Researcher: A tryptophan sits among acidic residues on a helix of our target, an Rrf2 family transcriptional regulator from an unclassified Veillonella. The binder is a nanobody directed at that helix and its neighbours.

The target: MKMSIGVEYALHCLLPMIDLQDKSPATVKNLALYQGISESYLAKIFTKLTKAKLVQAEPGVKGGYRLAQSPADISFLDIFEAVEGKDSFFRCKAVRHASILLQEEETVPPPYKTPCAVRKIMSGSEEAFKGYLQQYTLAWLHHYTYTEVLSEQDRLDTIEWFKSQSNGN

The starting nanobody: EVQLVESGGGLVQAGESLRLSCAASGSILNAIKNGWYRQPPGKQREGVAAILGSGNTRYAESVKGRFAISKANAKNTVYLQMNSLRPEDTAVYYCKVVEFLSAYWGQGTQVTVSS

The two are predicted to dock like this:
Amino acid sequence: MKMSIGVEYALHCLLPMIDLQDKSPATVKNLALYQGISESYLAKIFTKLTKAKLVQAEPGVKGGYRLAQSPADISFLDIFEAVEGKDSFFRCKAVRHASILLQEEETVPPPYKTPCAVRKIMSGSEEAFKGYLQQYTLAWLHHYTYTEVLSEQDRLDTIEWFKSQSNGN
Amino acid sequence: EVQLVESGGGLVQAGESLRLSCAASGSILNAIKNGWYRQPPGKQREGVAAILGSGNTRYAESVKGRFAISKANAKNTVYLQMNSLRPEDTAVYYCKVVEFLSAYWGQGTQVTVSS
């Protein structure tokens, strides 16, 4: 399993949107400029975020979006699953593939049970990963960022940056 | 990851000028903010000047009218022109770049202004 860079880009884009909700919707163009990435790539991420109902298009604003839920209700897991999908990390049915099993045309008994220890550990690893991401929300990220990493002035300067892109185009 | 290297510090007489440079190892084109901070002897680090991604500038009251911040995006360099220097401008000067959700700092350059 690989986590694509798209999850990081989504998190980085959704964070400033918290501060922009009241004044002007964030646009994919400006968010892509903010991160220094392709606008078309980010648009694909926002299509997935919209499908998962984490963001919504702003009527009357080309390429504009706002958060569709409270930042406290959007977990890192929600964002991960929106971008990467909800499929299991470990394909249990693929592990149980009958090619090495006793499936024959006329005499093969029903499939045996999967080895409990292997499945238990791999499923437990997936649960631990998802459980970790579930603990953190966009609200947590916003608070942590502006108390531990950046300053309040840095937050205000970020808001001004987005406003200046809207005015000057 | 961006590395920042300040230069242009030194010892000068009151009333003279210095120009500090901050060379970045990567693009600063889309930085939210480029800033200069200073730490006077025995005091906490304080903001001196900032140039925002919008082009707007901000200065501490103690340096307004004497210092000017600018940047050359093509050179990935931020400048601080310091005119009419005073002994109270003596400090280690640091540059800072805010990019995305990260802040990057240089190691600092000493400016000493004698009377």
């Amino acid at each position: 399993m690989k986590m694509s860079i798209g999850v990081e880009y989504a998190l980085h884009c959704l964070l400033p949107m918290i501060d922009l909700q009241d004044k002007s919707p964030a646009t994919v163009k400006n968010l892509a400029l903010y991160q220094g990435i392709s606008e078309s790539y980010l648009a694909k991420i926002f299509t997935k975020l919209t499908k998962a109902k984490l963001v919504q298009a702003e009527p009357g604003v080309k390429g504009g979006y706002r958060l569709a839920q409270s930042p406290a209700d959007i977990s890192f897991l929600d964002i991960f699953e929106a971008v990467e999908g909800k499929d299991s990390f470990f394909r249990c049915k693929a592990v149980r593939h009958a090619s090495i099993l006793l499936q024959e045309e006329e005499t093969v008994p029903p499939p045996y049970k999967t080895p409990c220890a292997v499945r238990k550990i791999m499923s437990g690893s997936e649960e631990a990963f998802k459980g970790y991401l579930q603990q953190y929300t966009l609200a947590w990220l916003h608070h942590y960022t502006y108390t531990e990493v950046l300053s309040e002035q840095d937050r205000l300067d970020t808001i001004e940056w987005f406003k200046s892109q809207s005015n000057g185009n | 990851e961006v590395q920042l290297v300040e230069s242009g510090g030194g010892l000068v007489q009151a009333g003279e000028s210095l120009r500090l440079s901050c060379a970045a190892s990567g693009s600063i084109l889309n930085a939210i903010k480029n800033g200069w901070y200073r730490q006077p002897p025995g005091k906490q680090r304080e903001g001196v000047a900032a140039i925002l991604g919008s082009g707007n500038t901000r200065y501490a009251e103690s340096v307004k009218g004497r210092f000017a911040i600018s940047k050359a995006n093509a050179k990935n360099t931020v400048y601080l022109q310091m005119n009419s220097l005073r002994p109270e401008d003596t400090a280690v000067y640091y540059c800072k770049v805010v990019e995305f959700l990260s802040a990057y700092w240089g190691q600092g350059t000493q400016v000493t202004v004698s009377s």

Modeller: That is target W161, near D154, D157 and E160. Numbering runs sequentially along each chain, without an antibody scheme. All structures and binding changes here are computed, not measured.

Researcher: Binder R58 lies against target Q153 and forms a salt bridge with D157. Binder F100 rests on target Y34 and Q35, its backbone hydrogen-bonding to Y34, and A103 grazes target L150. How would you categorise R58I, F100M and A103K together?

Modeller: Strongly affinity-reducing, by prediction. No reliable pose emerges. Losing the salt bridge may contribute, but no single swap can be blamed.

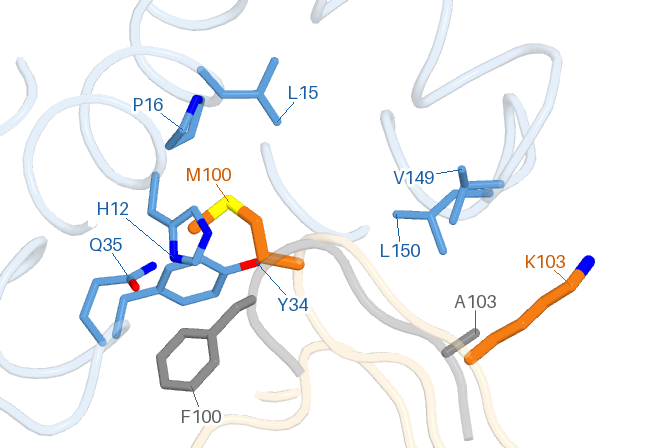
F100M and A103K near target Y34, Q35 and L150, with old side chains gray, new ones orange and target residues blue. Only one of the repeated predictions is pictured each time, with dashes for its possible hydrogen bonds; the discussion ignores those that don't recur across predictions.

Researcher: Binder I32, in CDR1, nestles against target Y34, D157, T158 and W161. Does I32V make the nanobody less effective at binding?

Modeller: No, it is predicted to be about equally effective. Valine keeps all but the W161 contact, which therefore seems dispensable at this position. I32 stays.

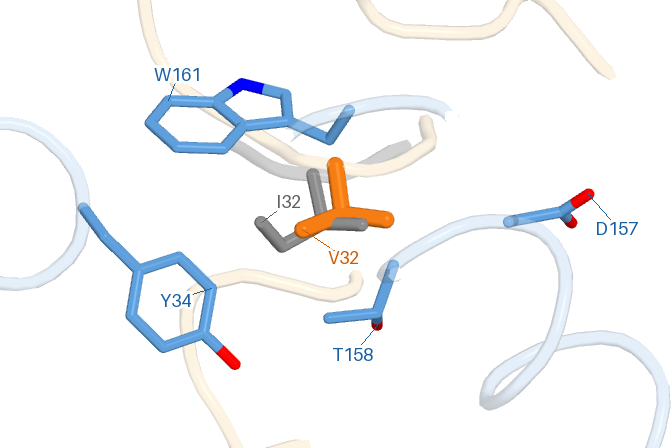
I32V beside target Y34, D157, T158 and W161.

Researcher: Binder L52, in CDR2, leans on target D157 and E160. Would dropping L52N mean missing a better binder?

Modeller: No, drop it; predicted binding falls sharply, with no dependable pose. Leucine probably covers the carbon portions of those acidic side chains, a job that suits polar asparagine poorly.

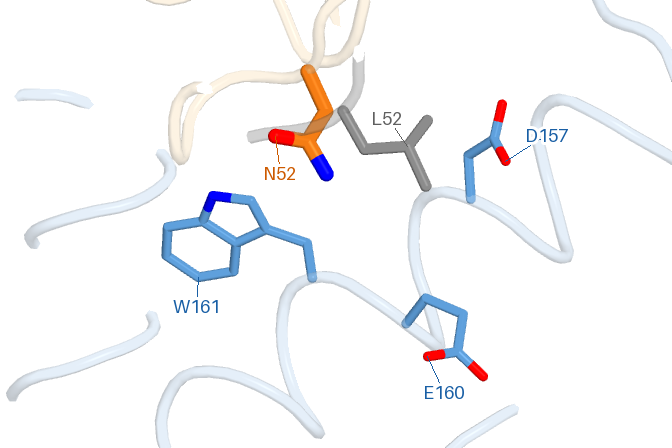
L52N beside target D157, E160 and W161.

Researcher: Back to binder I32 and its contacts with target Y34, D157, T158 and W161. Can I32L be regarded as beneficial?

Modeller: No, it is modelled as detrimental. Leucine only brushes Y34, and binder N56 loses its hydrogen bond to target E160. The spot seems to prefer branching next to the backbone, which isoleucine and valine share.

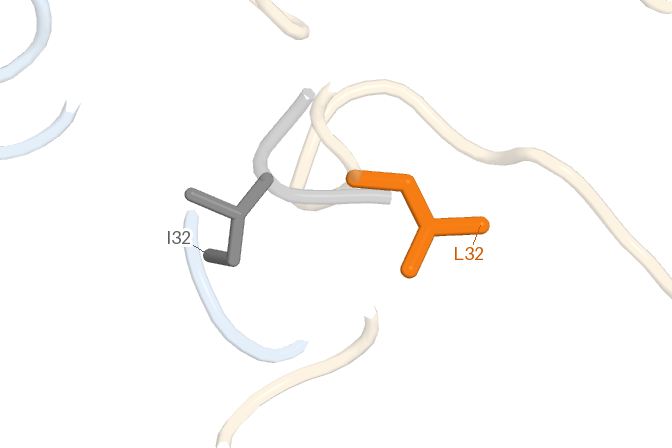
I32L, with the old binder overlaid on the new pose.

Researcher: Binder S54 skims target E160 and S164, R58 meets target Q153 and D157, and L101 sits against target H12 and L15. Categorise the mutant carrying S54D, R58Y and L101M.

Modeller: Heavily affinity-reducing in the predictions, and it cannot be placed with confidence. Adding a negative charge and removing a positive one beside an acidic helix is a plausible cause, though the swaps are not separated.

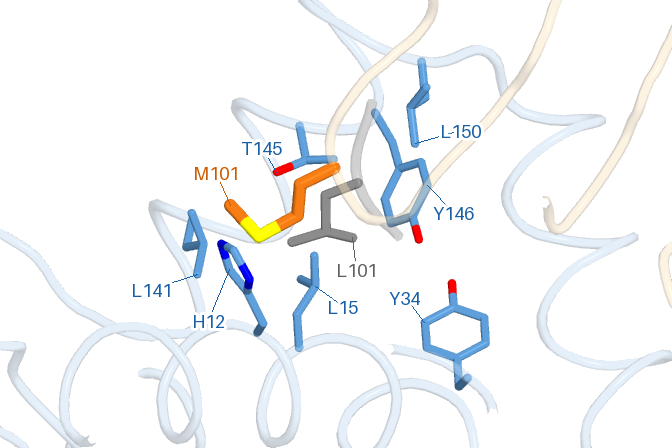
L101M amid target H12, L15, Y34 and L141.

Researcher: Binder G53 just reaches target W161, F100 lies on target Y34 and Q35, and A103 grazes target L150. Do G53Y, F100Q and A103R together make binding less effective?

Modeller: Yes, far less effective, as computed. There is no trustworthy pose to explain why. Tyrosine may be too bulky for the glycine's place, but either CDR3 swap could also matter.

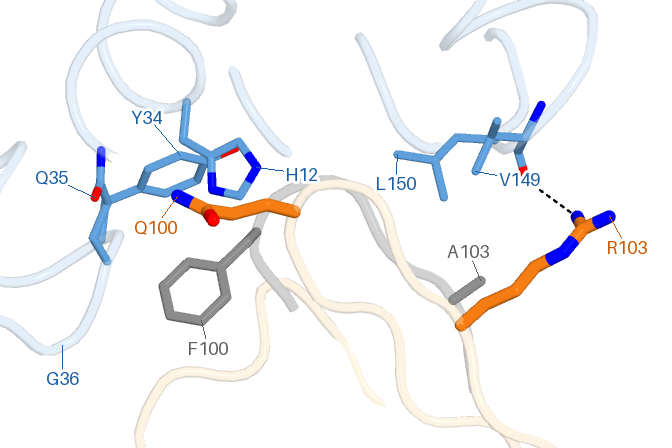
F100Q and A103R near target Y34, Q35 and L150.

Researcher: R58P, F100I and S102K replace the binder arginine paired with target D157, the ring on target Y34 and Q35, and a serine brushing target L150. Would I miss a better binder by skipping this mutant?

Modeller: No, skip it; predicted binding declines. Its placement is uncertain, so contacts offer no explanation. Proline cannot form the salt bridge and might distort the binder's strand. The starting sequence remains the working design.

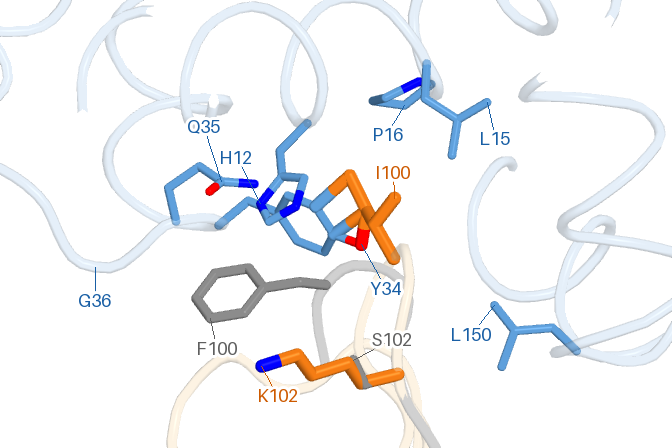
F100I and S102K near target Y34, Q35 and L150.

Researcher: Binder I32 contacts target Y34 and the acidic helix, F100 meets target Y34 and Q35, and L101 meets target H12 and L15. Are I32V, F100H and L101M jointly beneficial?

Modeller: Yes, they are predicted to be beneficial, and all three enter the working design. H100 keeps the backbone hydrogen bond to target Y34 and the contact with Q35, while its side chain hydrogen-bonds to both residues' backbones. M101 additionally reaches target L141, and V32 rests on target D157 and T158. A polar ring may suit that exposed backbone, but this mutant cannot assign credit.

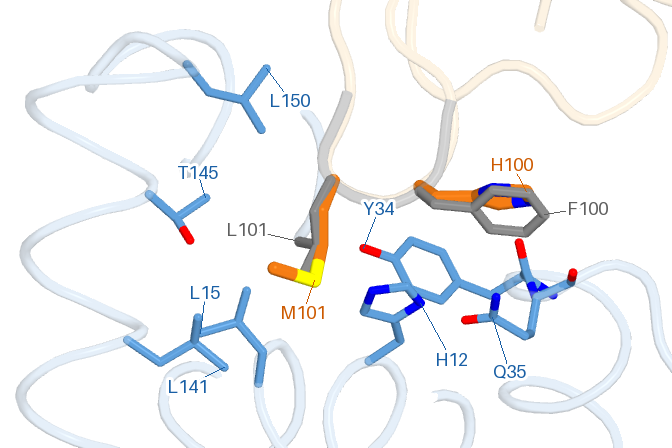
L101M and F100H with target H12, L15, Y34, Q35 and L141.

Researcher: With binder V32 now on target D157 and T158, how would you categorise the reversal, V32I?

Modeller: Affinity-neutral, by prediction. Isoleucine regains target Y34 and W161 without clear benefit, again suggesting that either side chain fits. V32 stays.

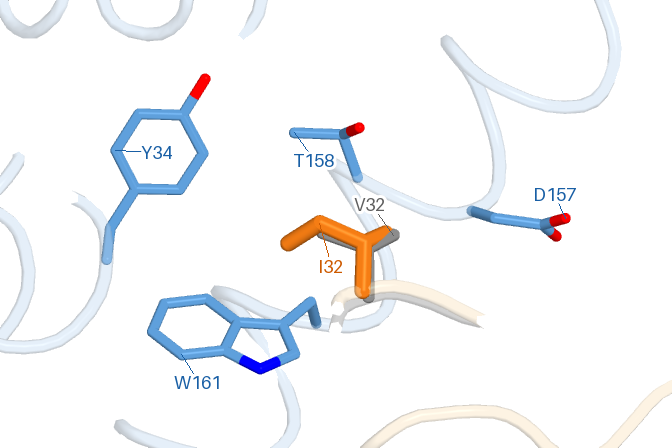
V32I beside target Y34, D157, T158 and W161.

Researcher: Binder V98, in CDR3, makes only glancing contact with target L150 and D154. Does V98I leave the nanobody less effective?

Modeller: Yes, it is expected to bind less effectively. Isoleucine presses on D154, and binder H100 loses its backbone hydrogen bond to target Y34. Extra hydrophobic bulk against a charged group may be unfavorable or may nudge the loop.

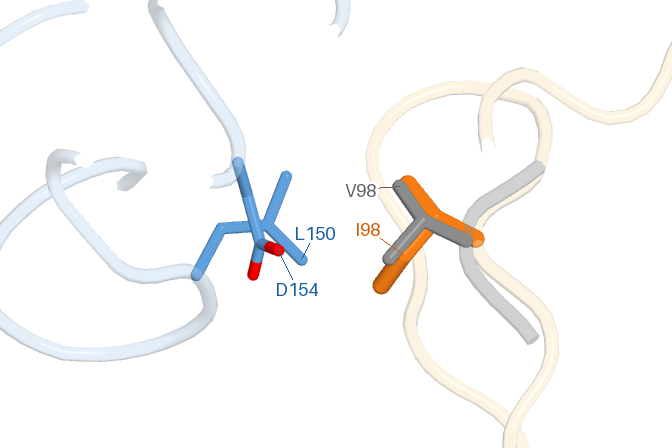
V98I beside target L150 and D154.

Researcher: Binder M101 touches target H12, L15 and L141. If I leave out M101L, do I lose a better binder?

Modeller: No, modelled binding is about the same. Leucine keeps H12 and L15, so reaching L141 apparently adds little, and M101 stays. Since each reversal is neutral alone, F100H is the likeliest source of the earlier gain, although that is indirect evidence.

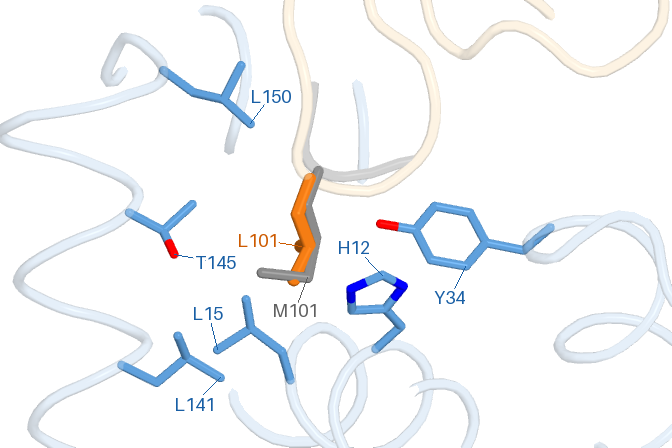
M101L amid target H12, L15 and L141.

Researcher: Binder E99, in CDR3, has no persistent contact with the target. Can E99Q be considered beneficial?

Modeller: Yes, it benefits predicted binding and joins the working design. Glutamine has no lasting contact either, and binder H100 even loses its backbone hydrogen bond to target Y34, so contacts do not explain the gain. Removing a negative charge may ease longer-range repulsion from the acidic site.

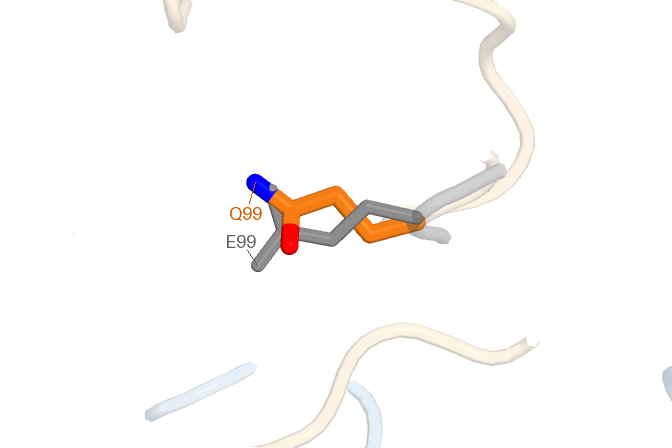
E99Q, with no target residue near enough to draw.

Researcher: Binder K33, in CDR1, forms salt bridges with target D154 and D157 and lies against the latter. Which category does K33S fall into?

Modeller: Affinity-enhancing, as computed, so it is carried forward. Serine scarcely reaches those aspartates, while binder S54 now settles against target E160. Perhaps the smaller residue lets CDR2 sit closer. Salt bridges also do not always repay the cost of stripping water from a lysine.

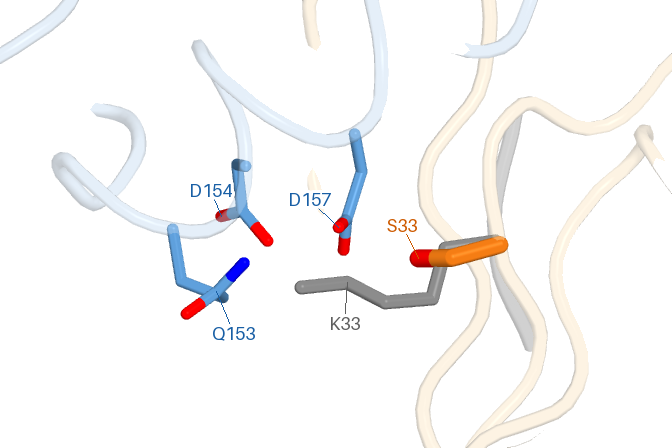
K33S beside target Q153, D154 and D157.

Researcher: Binder M101 now rests on target H12 and L15. Does M101K render binding less effective?

Modeller: Yes, much less effective in the predictions, with no credible pose. Methionine and leucine both suit this largely hydrophobic patch, whereas lysine would probably bury an unpaired charge.

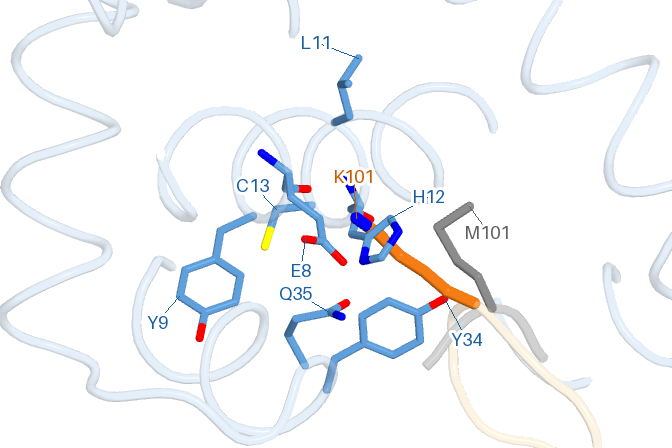
M101K overlaid on the earlier design's pose, near target E8, Y9, L11 and H12.

Researcher: Binder H100 lies against target Q35 and hydrogen-bonds to its backbone. Would dropping H100N cost me a better binder?

Modeller: No, it is predicted to bind about the same, so H100 stays. Asparagine keeps the Q35 contact without the hydrogen bond, while the backbone of binder M101 gains one to target Y34. That trade may even out, and a ring appears unnecessary.

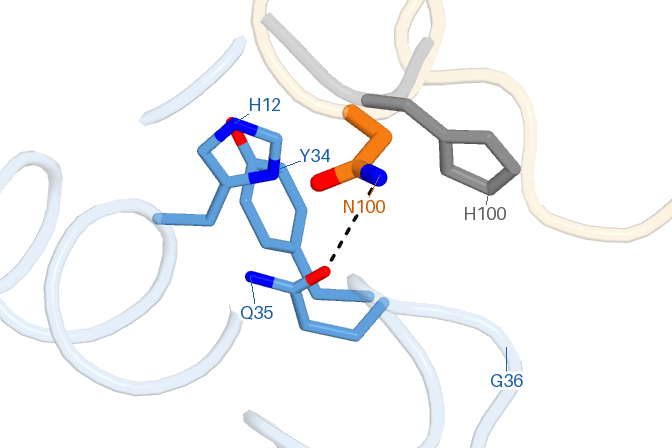
H100N beside target H12, Y34, Q35 and G36.

Researcher: Which design comes out best overall?

Modeller: The one carrying I32V, K33S, E99Q, F100H and L101M. It is predicted to bind far better than the start, with a confidently modelled interface.

Its sequence: EVQLVESGGGLVQAGESLRLSCAASGSILNAVSNGWYRQPPGKQREGVAAILGSGNTRYAESVKGRFAISKANAKNTVYLQMNSLRPEDTAVYYCKVVQHMSAYWGQGTQVTVSS

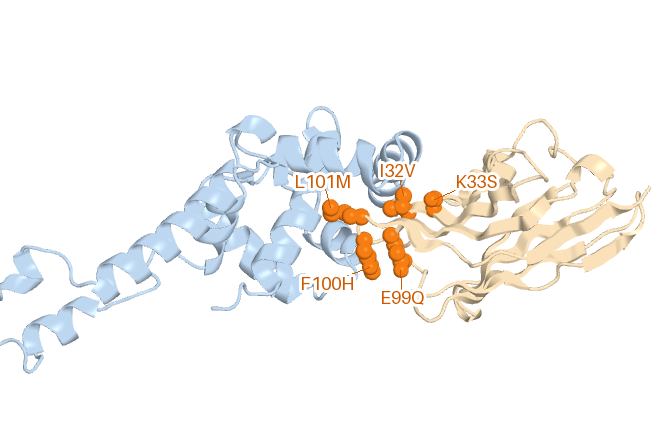
The whole final complex, with the target pale blue, the binder pale orange and side chains that differ from the start as orange spheres.

Researcher: What does this target want from a binder?

Modeller: Along the acidic helix, the predictions favor valine or isoleucine at binder position 32, leucine over asparagine at 52, and serine over lysine at 33. Binder R58 and K96 pair with target D157 and D154 respectively, S54 and N56 hydrogen-bond to target E160, and N30 contacts target L33 and W161, though none of these is tested alone.

In CDR3, they favor neutral glutamine at 99, polar histidine or asparagine at 100 against target Q35, and hydrophobic methionine or leucine at 101 against target H12 and L15. They disfavor leucine at 32, the bulkier isoleucine at 98 and, strongly, lysine at 101. Every mutant replacing R58 also fares worse in the predictions, always alongside other swaps, so keeping that arginine is the cautious choice.